# Reading an antibody interface on a plasmid stabilization protein

Target, plasmid stabilization system protein from Actinomycetes (possibly one domain of it): MSWTVWTEEIPAQTVLDMPVDLRRKTANFLRALAIEAGGAINLGRKPPGDAMDDFEVRYSLEVPGEPVIIEYMIMREAKEIRVSVLVWFH
Starting antibody Fv, heavy-chain then light-chain variable domain: VH: EVQLVESGGGLIQPGGSLRLSCSASEFSISDSGLTWVRQAPGKGLEWVSIIRARGPTYYADSVKGRFSISRDDSRNTLYLQMNSLRAEDTAVYYCARGMYSIGPDTVIRALTIWGQGTMVTVSS VL: QSALTQPPSASGSPGQSVTISCTGTRSDVGYLNYISWYQQHPGKAPKLIISEVSIRQSGVPARFSGSKSGNRASLTVSGLQTEDEADYYCSSGYFSEDRQVFGTGTKVTVL

A model of the two together, with the target as the first chain:
């Protein structure tokens, strides 16, 4: 069973404002993140990034090689990651 | 659990006004794009209005100028003010929250959470 | 205004497959890459079951699948069960366009 990624509205606007190449890289990264995070959770391992809370629900990480930082939440019962913050340094 | 609950529907005569409410629980409406969708009896789904997370509002042509979408962040509640109602406005009205998929070429909205709906009947 | 056309009805016996088409008035194949599907049981609110053509939502049985070819998106229900009797809508919504477009709807009857 695959994990889904959903993005909140403000982060989605930030992605839409990106140059096409960066948007494509970010989209691909998010799709890969859902797979990697889901796999890690299924194996009882730490999801990608740094935990931002004591309940290990929110994580922060940088898109490799790009000026983009993502914060995401793990919705375990829905098998979903939810991007709540996305910062593009430009 | 994340929920949306509509209220305020009822029977109204043509030309009347009615305000629908949509109460949200377990998420903040100020950070979400919220949408009204209606469905006339025996008919399909019709988009009515959206309020964006940062405030801009948009309307279907069939309701523009008569309907006004708004929200009250302190009550975590979305509203649809419906004025100059017509028989063709008779429908179940749903509120829904949008979430987004990031595609390589664009950003796409899907309505991931729906309320149960509230019935508005416009009849003389 | 609806730009997405669906057959008004489809039917099958338990265990059979039913396929519902969703056809846009535009010929842009990229437009169909973003189709979502909603299921609506009588008296209930619609429920998102598939996003981005083929991605099943949590709790949606594997017998539901989506695909596209050309200017047509399709929802297939294989191994049809009585609880699959419902109305089905395709939909698209670009973030850069504020409206959400719904298909004309298909009533699936389980015989």
């Amino acid at each position: 069973m695959s994990w889904t990624v959903w993005t909140e509205e403000i982060p989605a606007q930030t992605v839409l404002d990106m140059p096409v190449d960066l948007r494509r890289k970010t989209a691909n990264f998010l799709r890969a993140l859902a797979i990697e995070a889901g796999g890690a959770i299924n194996l009882g391992r730490k999801p990608p990034g740094d935990a931002m809370d004591d309940f290990e629900v929110r994580y922060s990480l940088e898109v490799p090689g790009e000026p983009v930082i993502i914060e995401y939440m793990i919705m375990r019962e829905a098998k979903e990651i939810r991007v709540s913050v996305l910062v593009w340094f430009h | 659990e994340v929920q949306l609950v509509e209220s305020g529907g009822g029977l109204i005569q043509p030309g009347g006004s009615l305000r629908l409410s949509c109460s949200a629980s377990e998420f903040s409406i100020s950070d979400s794009g919220l949408t009204w969708v209606r469905q006339a009896p025996g008919k399909g789904l019709e988009w009515v209005s959206i309020i964006r997370a940062r405030g801009p509002t948009y309307y279907a042509d069939s309701v523009k100028g008569r309907f006004s979408i708004s929200r009250d962040d302190s009550r975590n509640t979305l509203y649809l003010q419906m004025n100059s109602l017509r028989a063709e406005d008779t429908a179940v009205y749903y509120c829904a929250r949008g979430m987004y998929s990031i595609g390589p070429d664009t950003v796409i909205r899907a309505l991931t959470i729906w309320g149960q709906g509230t019935m508005v009947t416009v009849s003389s | 205004q609806s730009a997405l056309t669906q057959p008004p009805s489809a039917s099958g016996s338990p265990g059979q497959s039913v396929t519902i088409s969703c056809t846009g008035t535009r010929s842009d194949v990229g437009y169909l890459n973003y189709i979502s599907w909603y299921q609506q049981h009588p008296g209930k609110a619609p429920k998102l079951i598939i996003s981005e053509v083929s991605i099943r939502q949590s709790g949606v049985p594997a017998r539901f699948s989506g695909s596209k070819s050309g200017n047509r998106a399709s929802l297939t229900v294989s191994g049809l069960q009585t609880e699959d009797e419902a109305d089905y809508y395709c939909s698209s919504g670009y973030f850069s366009e504020d409206r959400q477009v719904f298909g004309t709807g298909t009533k699936v009857t389980v015989l």

## The site

Residues are numbered sequentially along each chain. The structures and the binding outcomes here all come from a structure prediction model; none were measured.

The antibody covers a patch of helix, strand and loop on the target. Glu8 and Glu9 make one part acidic, while Arg24, Arg31 and Arg82 bring positive charge. Between them lie Trp6 and a greasy stretch that includes Ala12, Leu16 and Ala27. Each mutant is compared with the baseline, the best design so far.

## The light-chain edge and the heavy-chain CDR-H3

What happens with glycine in place of light-chain Ser51? This framework serine packs against the target's Trp6.

Result: predicted binding is about the same, so the baseline stays. Gly51 makes no steady contact with the target. The serine's small contact probably contributes little.

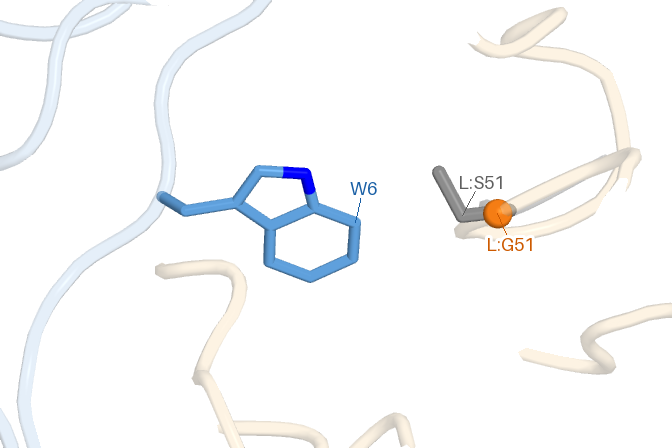
Glycine in place of light-chain Ser51, with the old side chain gray, the new one orange and the target's Trp6 blue. Throughout, dashed lines are the polar contacts of just the one model drawn; some don't hold up in repeat predictions, and the text doesn't count them.

Can CDR-H3 accept threonine in place of heavy-chain Tyr100 together with proline in place of heavy-chain Thr106? Tyr100 packs on the target's Thr7, Glu8, Glu9 and Ala12, hydrogen-bonds to Glu9, and pairs backbone to backbone with Thr7. Thr106 only grazes Arg23.

Result: this mutant is far less likely to bind, by the model, and is dropped. The complex is not placed confidently, so new contacts can't be read. Threonine lacks tyrosine's broad ring, which may matter, but the proline could be at fault too.

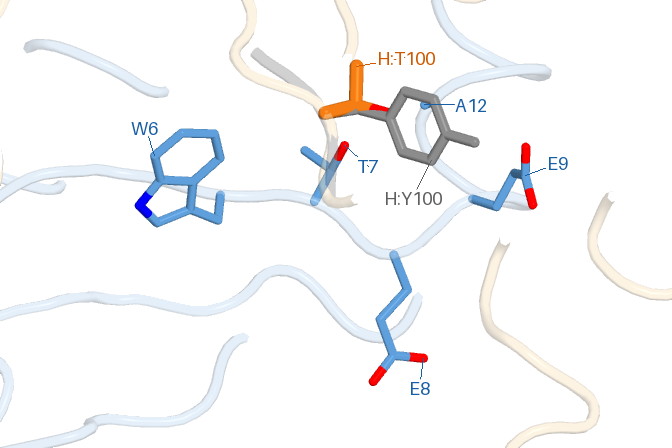
Threonine in place of heavy-chain Tyr100, near the target's Trp6, Thr7, Glu8, Glu9 and Ala12.

Does phenylalanine in place of heavy-chain Arg97 help? This CDR-H3 arginine sits close to the target's Arg82, positive beside positive.

Result: the mutant ranks level with the baseline, which is kept. Phe97 finds no steady contact. Elsewhere, heavy-chain Asp105 loses its salt bridge with the target's Arg24, and light-chain Gln57 its hydrogen bond to Trp6. Relief from like charges may be offset by those losses.

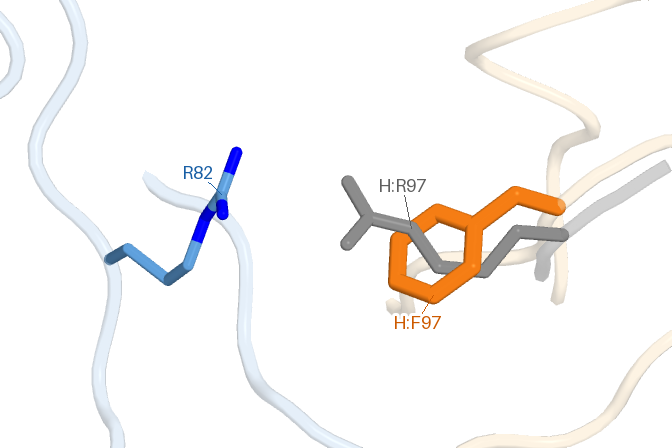
Phenylalanine in place of heavy-chain Arg97, near the target's Arg82.

## CDR-H1 beside the acidic patch

What do arginine in place of heavy-chain Asp31 and phenylalanine in place of heavy-chain Ser32 do together? Both old residues only brush the target's Glu9.

Result: the pair is predicted to strengthen binding, and both mutations join the baseline. Arg31 forms a salt bridge with the target's Glu8, and Phe32 packs on the same residue. In exchange, heavy-chain Arg52 loses its salt bridge with Glu9, and Tyr100 its packing on Glu8. Replacing a negative side chain with a positive one plausibly suits this acidic patch, though the two mutations are not separated.

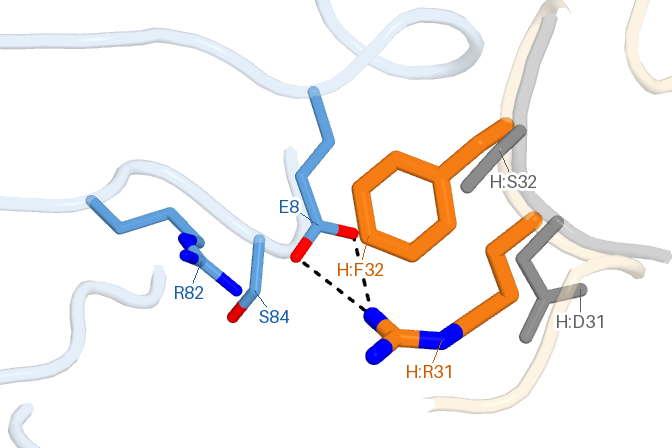
Arginine in place of heavy-chain Asp31 and phenylalanine in place of heavy-chain Ser32, near the target's Glu8, Arg82 and Ser84.

## The CDR-H3 tip and its greasy pocket

What does leucine do in place of heavy-chain Gly103, which lightly touches the target's Ala27?

Result: a predicted gain, and Leu103 is carried forward. It makes only light contact with the target's Ala27 and Arg31, but neighboring heavy-chain Pro104 now packs on Ala27. Added greasy surface probably helps here.

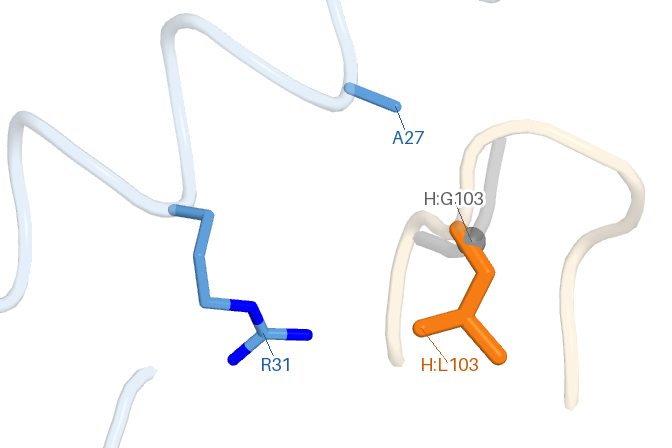
Leucine in place of heavy-chain Gly103, near the target's Ala27 and Arg31.

How do valine in place of heavy-chain Ile102 and threonine in place of heavy-chain Ala110 fare? Ile102 packs on the target's Thr7, Ala12, Val15, Ala27 and Leu30; Ala110 packs on Trp6.

Result: no real change is predicted, and the baseline stands. Both new residues keep the old packing. Leu103 gains packing on the target's Arg31, while heavy-chain Ala53 loses its packing on Glu9 and light-chain Phe95 its packing on Ala12. Valine is smaller than isoleucine but still greasy, which likely suffices.

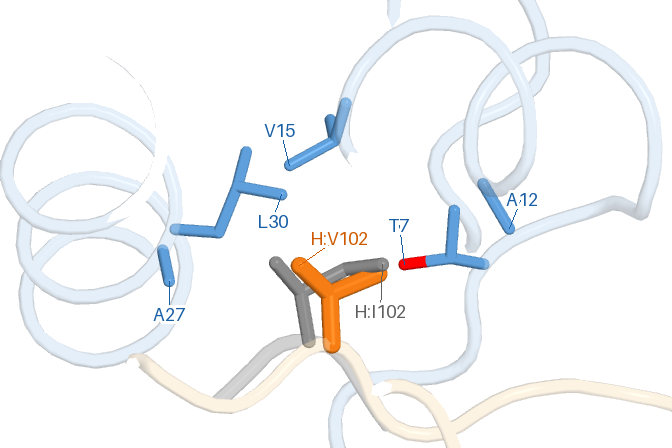
Valine in place of heavy-chain Ile102, near the target's Thr7, Ala12, Val15, Ala27 and Leu30.

## The light-chain CDRs

Will aspartate serve in place of light-chain Glu52, with tyrosine in place of light-chain Phe95? Glu52, in CDR-L2, forms a salt bridge with the target's Arg31. Phe95, in CDR-L3, packs on Glu9, Ala12, Gln13 and Leu16.

Result: predicted binding is much weaker, and neither mutation is kept. The model no longer settles on a pose. Aspartate is shorter and tyrosine adds a polar group to a greasy contact; either might hurt, and this mutant can't say which.

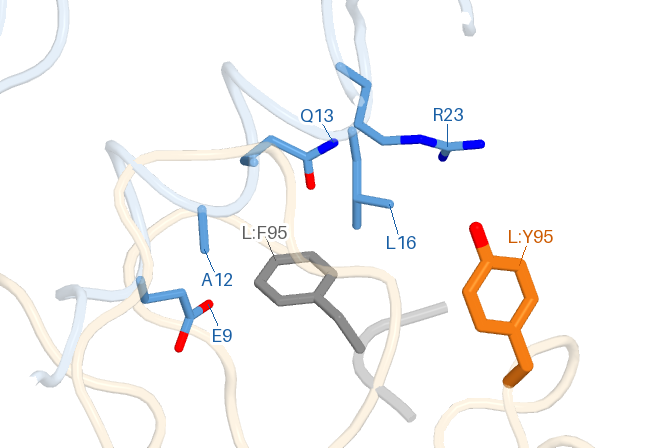
Tyrosine in place of light-chain Phe95, laid onto the earlier design's pose, near the target's Glu9, Ala12, Gln13, Leu16 and Arg23.

## CDR-H2 and the heavy-chain loops

Can methionine replace heavy-chain Ala53 while leucine replaces heavy-chain Pro104? Ala53 hydrogen-bonds to the target's Glu9 through its backbone and packs on Glu9 and Ile10. Pro104 packs on Ala27.

Result: the mutant ranks lower, and the baseline is unchanged. Met53 keeps every contact of the alanine, but Leu104 packs on the target's Arg24 instead of Ala27. Heavy-chain Met99 loses packing on Glu8, Tyr100 its hydrogen bond to Glu9, and Ile102 its packing on Ala12. The larger side chains may disturb the fit, though their effects are not separated.

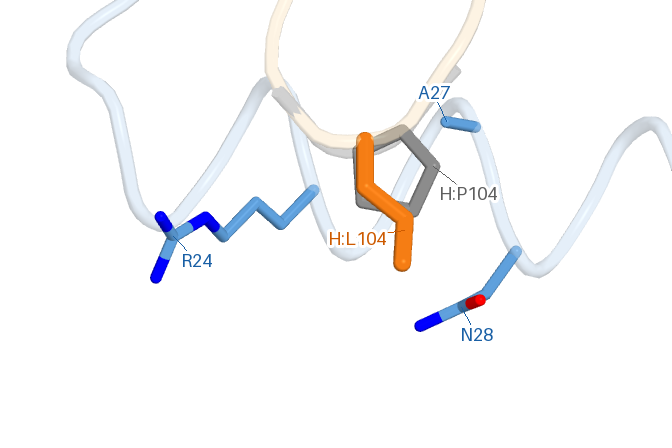
Leucine in place of heavy-chain Pro104, near the target's Arg24, Ala27 and Asn28.

What if valine in place of heavy-chain Ile102 is paired with aspartate in place of light-chain Asn33? Ile102 fills the same five-residue pocket as before; Asn33, in CDR-L1, has no steady contact.

Result: predicted binding barely moves, and the baseline remains. Val102 keeps all five contacts, Leu103 again packs on the target's Arg31, and Asp33 still touches nothing steadily. A residue this detached probably has little direct influence.

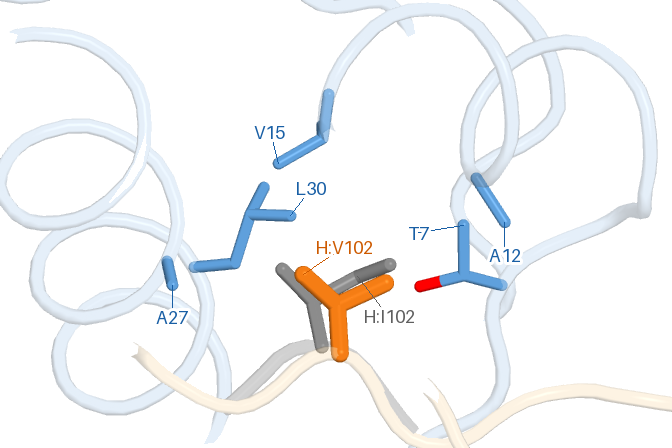
Valine in place of heavy-chain Ile102, in the mutant that also changes light-chain Asn33, near the target's Thr7, Ala12, Val15, Ala27 and Leu30.

And valine in place of heavy-chain Ile102 by itself, in that same pocket?

Result: the model sees no meaningful difference, so isoleucine stays. The five contacts persist, with Leu103 packing on the target's Arg31. Either greasy side chain appears to fill this spot adequately.

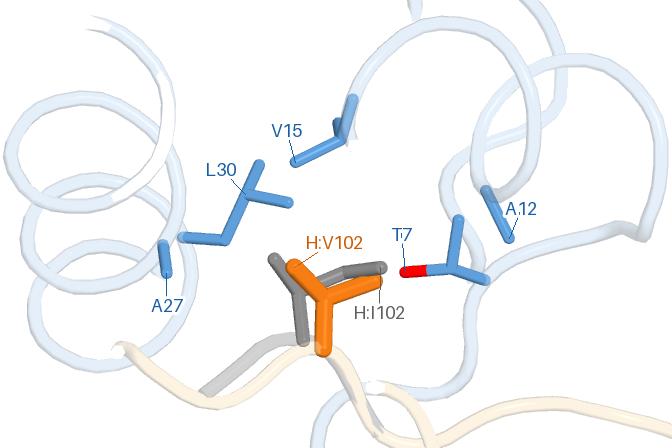
Valine as the only mutation, in place of heavy-chain Ile102, near the target's Thr7, Ala12, Val15, Ala27 and Leu30.

What follows from histidine in place of heavy-chain Arg52 and phenylalanine in place of heavy-chain Tyr100? In the baseline, Arg52 packs on the target's Glu9. Tyr100 packs on Thr7, Glu9 and Ala12, hydrogen-bonds to Glu9, and pairs with Thr7 through the backbone.

Result: a large predicted loss, and both mutations are dropped. No trustworthy pose emerges. Phenylalanine keeps the ring but lacks the hydroxyl, and histidine carries less positive charge than arginine; either could weaken the hold on Glu9.

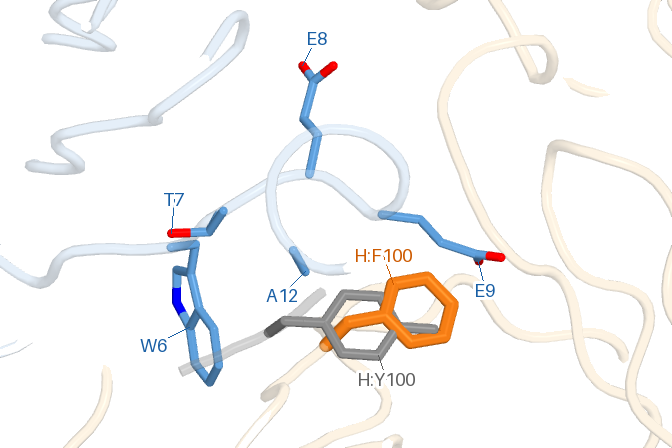
Phenylalanine in place of heavy-chain Tyr100, laid onto the earlier design's pose, near the target's Trp6, Thr7, Glu8, Glu9 and Ala12.

## Where the two chains meet the helix

How does threonine in place of heavy-chain Tyr100 do with isoleucine in place of light-chain Phe95? Tyr100 holds Thr7, Glu9 and Ala12 as just described; Phe95 packs on the target's Glu9, Ala12, Gln13 and Leu16.

Result: the mutant ranks far lower, and the baseline holds. Again the model can't place the complex confidently. Both rings are gone, which may leave the site poorly covered, but the blame can't be divided.

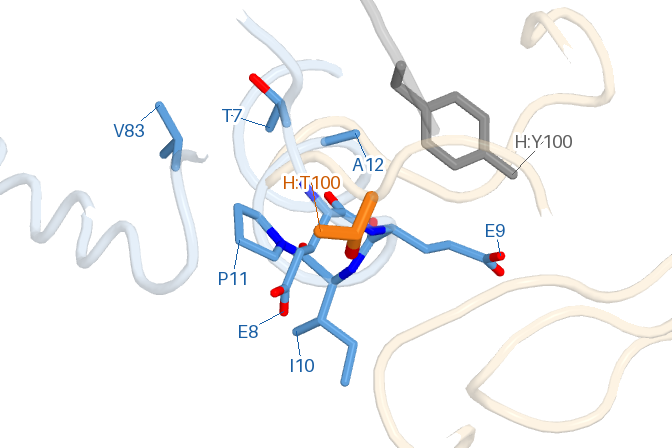
Threonine in place of heavy-chain Tyr100, laid onto the earlier design's pose, near the target's Thr7, Glu8, Glu9, Ile10, Pro11, Ala12 and Val83.

## The outer rim

Is tyrosine in place of heavy-chain Arg31 workable, alongside isoleucine in place of light-chain Ser51? Arg31 pairs with the target's Glu8 but also lies near the like-charged Arg82. Ser51 packs on Trp6.

Result: predicted binding holds steady, and neither mutation is adopted. Tyr31 only skims the target's Glu9 and Ile10, while Ile51 still packs on Trp6. Heavy-chain Ile102 gains a backbone hydrogen bond to the target's Arg31. Losing the salt bridge may be balanced by escaping Arg82.

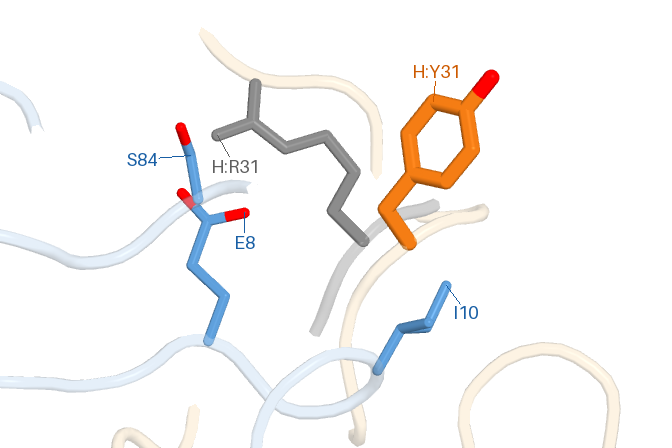
Tyrosine in place of heavy-chain Arg31, near the target's Glu8, Ile10 and Ser84.

What do arginine in place of heavy-chain Val107 and phenylalanine in place of light-chain Ser58 bring? Val107 packs on the target's Leu16; Ser58 hydrogen-bonds to the backbone of Ala78.

Result: the mutant is much less likely to bind, by the model, and the baseline stays. Arg107 still packs on Leu16, and Phe58 packs on Glu77 and Ala78 without the hydrogen bond. Heavy-chain Arg52 gains a salt bridge with Glu9 and a hydrogen bond to Gln13, and Leu103 packs on the target's Arg31. Against that, Pro104 loses Ala27, and light-chain Phe95 loses Glu9 and Ala12. A charged side chain suits greasy Leu16 poorly, which may contribute, but the contacts don't fully explain so large a drop.

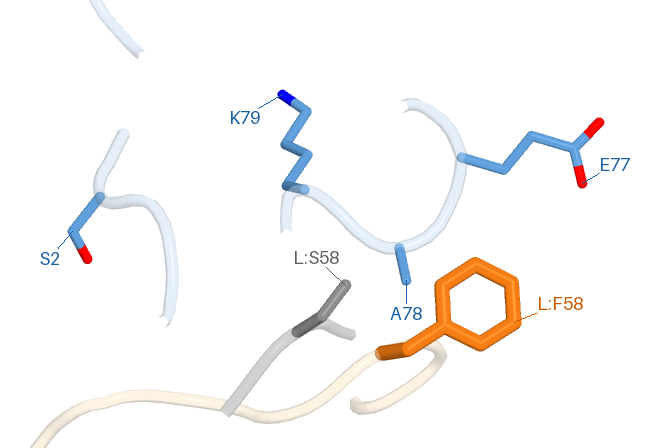
Phenylalanine in place of light-chain Ser58, near the target's Ser2, Glu77, Ala78 and Lys79.

## The pocket, the salt bridge and Trp6

Can leucine replace heavy-chain Ile102 while tryptophan replaces light-chain Glu52? Ile102 packs in its five-residue pocket, and Glu52 forms a salt bridge with the target's Arg31.

Result: the pair is predicted to weaken binding and is set aside. Leu102 keeps all five contacts. Trp52 packs on the target's Arg31 but can't form the salt bridge, a plausible cost. Tyr100 regains packing on Glu8, while Pro104 loses Ala27.

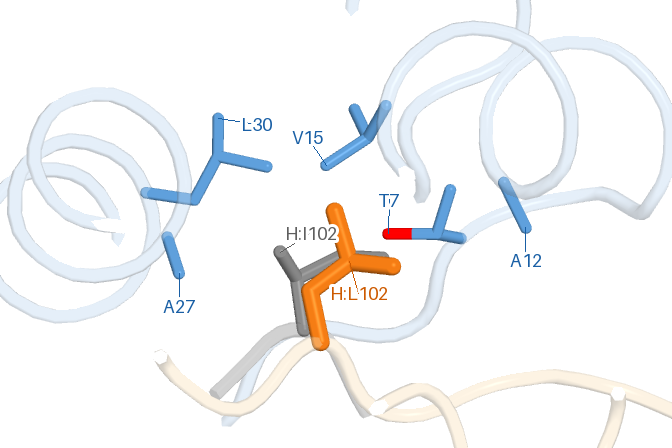
Leucine in place of heavy-chain Ile102, near the target's Thr7, Ala12, Val15, Ala27 and Leu30.

What about histidine in place of heavy-chain Ser101, with leucine in place of light-chain Phe95? Ser101 just grazes the target's Trp6; Phe95 packs on Glu9, Ala12, Gln13 and Leu16.

Result: the mutant ranks higher, and both mutations enter the baseline. His101 hydrogen-bonds to the backbone of the target's Val5 and packs on Trp6. Leu95 keeps Ala12, Gln13 and Leu16 but gives up Glu9. Heavy-chain Arg52 regains its salt bridge with Glu9 and hydrogen bond to Gln13, and Ile102 gains a backbone hydrogen bond to the target's Arg31. Histidine, both aromatic and polar, probably suits this spot, though its share of the gain is not isolated.

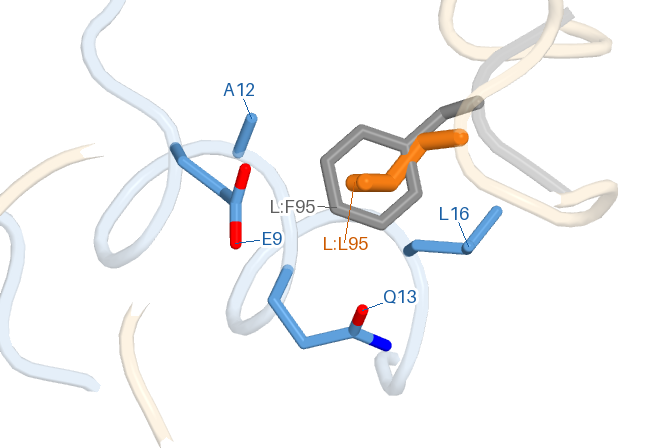
Leucine in place of light-chain Phe95, near the target's Glu9, Ala12, Gln13 and Leu16.

Do lysine in place of heavy-chain Arg52 and methionine in place of heavy-chain Ile102 preserve the interface? Arg52 now packs on, pairs with and hydrogen-bonds to the residues just named, Glu9 and Gln13. Ile102 fills its pocket and holds the target's Arg31 through its backbone.

Result: predicted binding falls sharply, and the baseline is retained. The pose is too uncertain to read. Lysine keeps the charge but offers fewer hydrogen-bonding groups than arginine, and methionine is more flexible than isoleucine; either may matter.

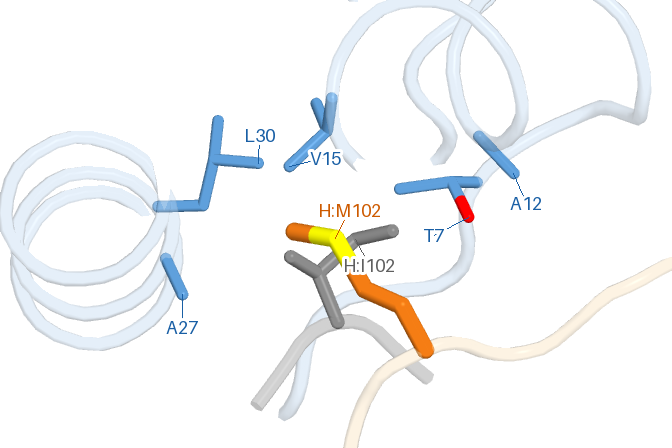
Methionine in place of heavy-chain Ile102, near the target's Thr7, Ala12, Val15, Ala27 and Leu30.

## The whole interface

The overall best is the baseline with heavy-chain Arg31, Phe32, His101 and Leu103 and light-chain Leu95. It ranks far higher than the starting design, with a confidently predicted interface.

Final design, heavy-chain then light-chain variable domain: VH: EVQLVESGGGLIQPGGSLRLSCSASEFSISRFGLTWVRQAPGKGLEWVSIIRARGPTYYADSVKGRFSISRDDSRNTLYLQMNSLRAEDTAVYYCARGMYHILPDTVIRALTIWGQGTMVTVSS VL: QSALTQPPSASGSPGQSVTISCTGTRSDVGYLNYISWYQQHPGKAPKLIISEVSIRQSGVPARFSGSKSGNRASLTVSGLQTEDEADYYCSSGYLSEDRQVFGTGTKVTVL

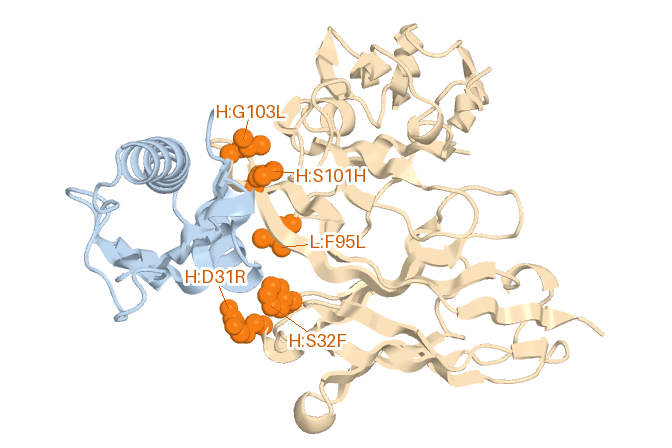
The whole final complex, with the target pale blue, the binder pale orange and the side chains that differ from the start as orange spheres.

## What this target wants from a binder

The predictions favor positive charge facing Glu8 and Glu9. Heavy-chain Arg52 serves Glu9 and Gln13, and both mutants that replace it fare far worse, though each carries a second mutation. Arg31 in CDR-H1 pairs with Glu8, yet tyrosine there ranks about level, so that salt bridge looks useful rather than essential.

Keep heavy-chain Tyr100. Every mutant that replaces it drops sharply, always with a partner mutation, so its importance is likely but not isolated.

Fill the pocket around Ala12, Val15, Ala27 and Leu30 with a compact greasy side chain at heavy-chain 102. Isoleucine and valine serve equally well; leucine and methionine appear only in weaker mutants, with partners that may share the blame. Leucine at 103 is the clearest single gain.

At light-chain 95, leucine is compatible with a gain, whereas tyrosine and isoleucine occur only in failing pairs. Near Trp6, histidine at heavy-chain 101 looks promising, while light-chain 51 tolerates change. Keep an acid at light-chain 52 for the target's Arg31, preferably glutamate, since both mutants that replace it rank lower, again with partners.

Be wary of placing charge against Leu16 or enlarging heavy-chain 53 and 104; the predictions lean against both, without isolating any one mutation.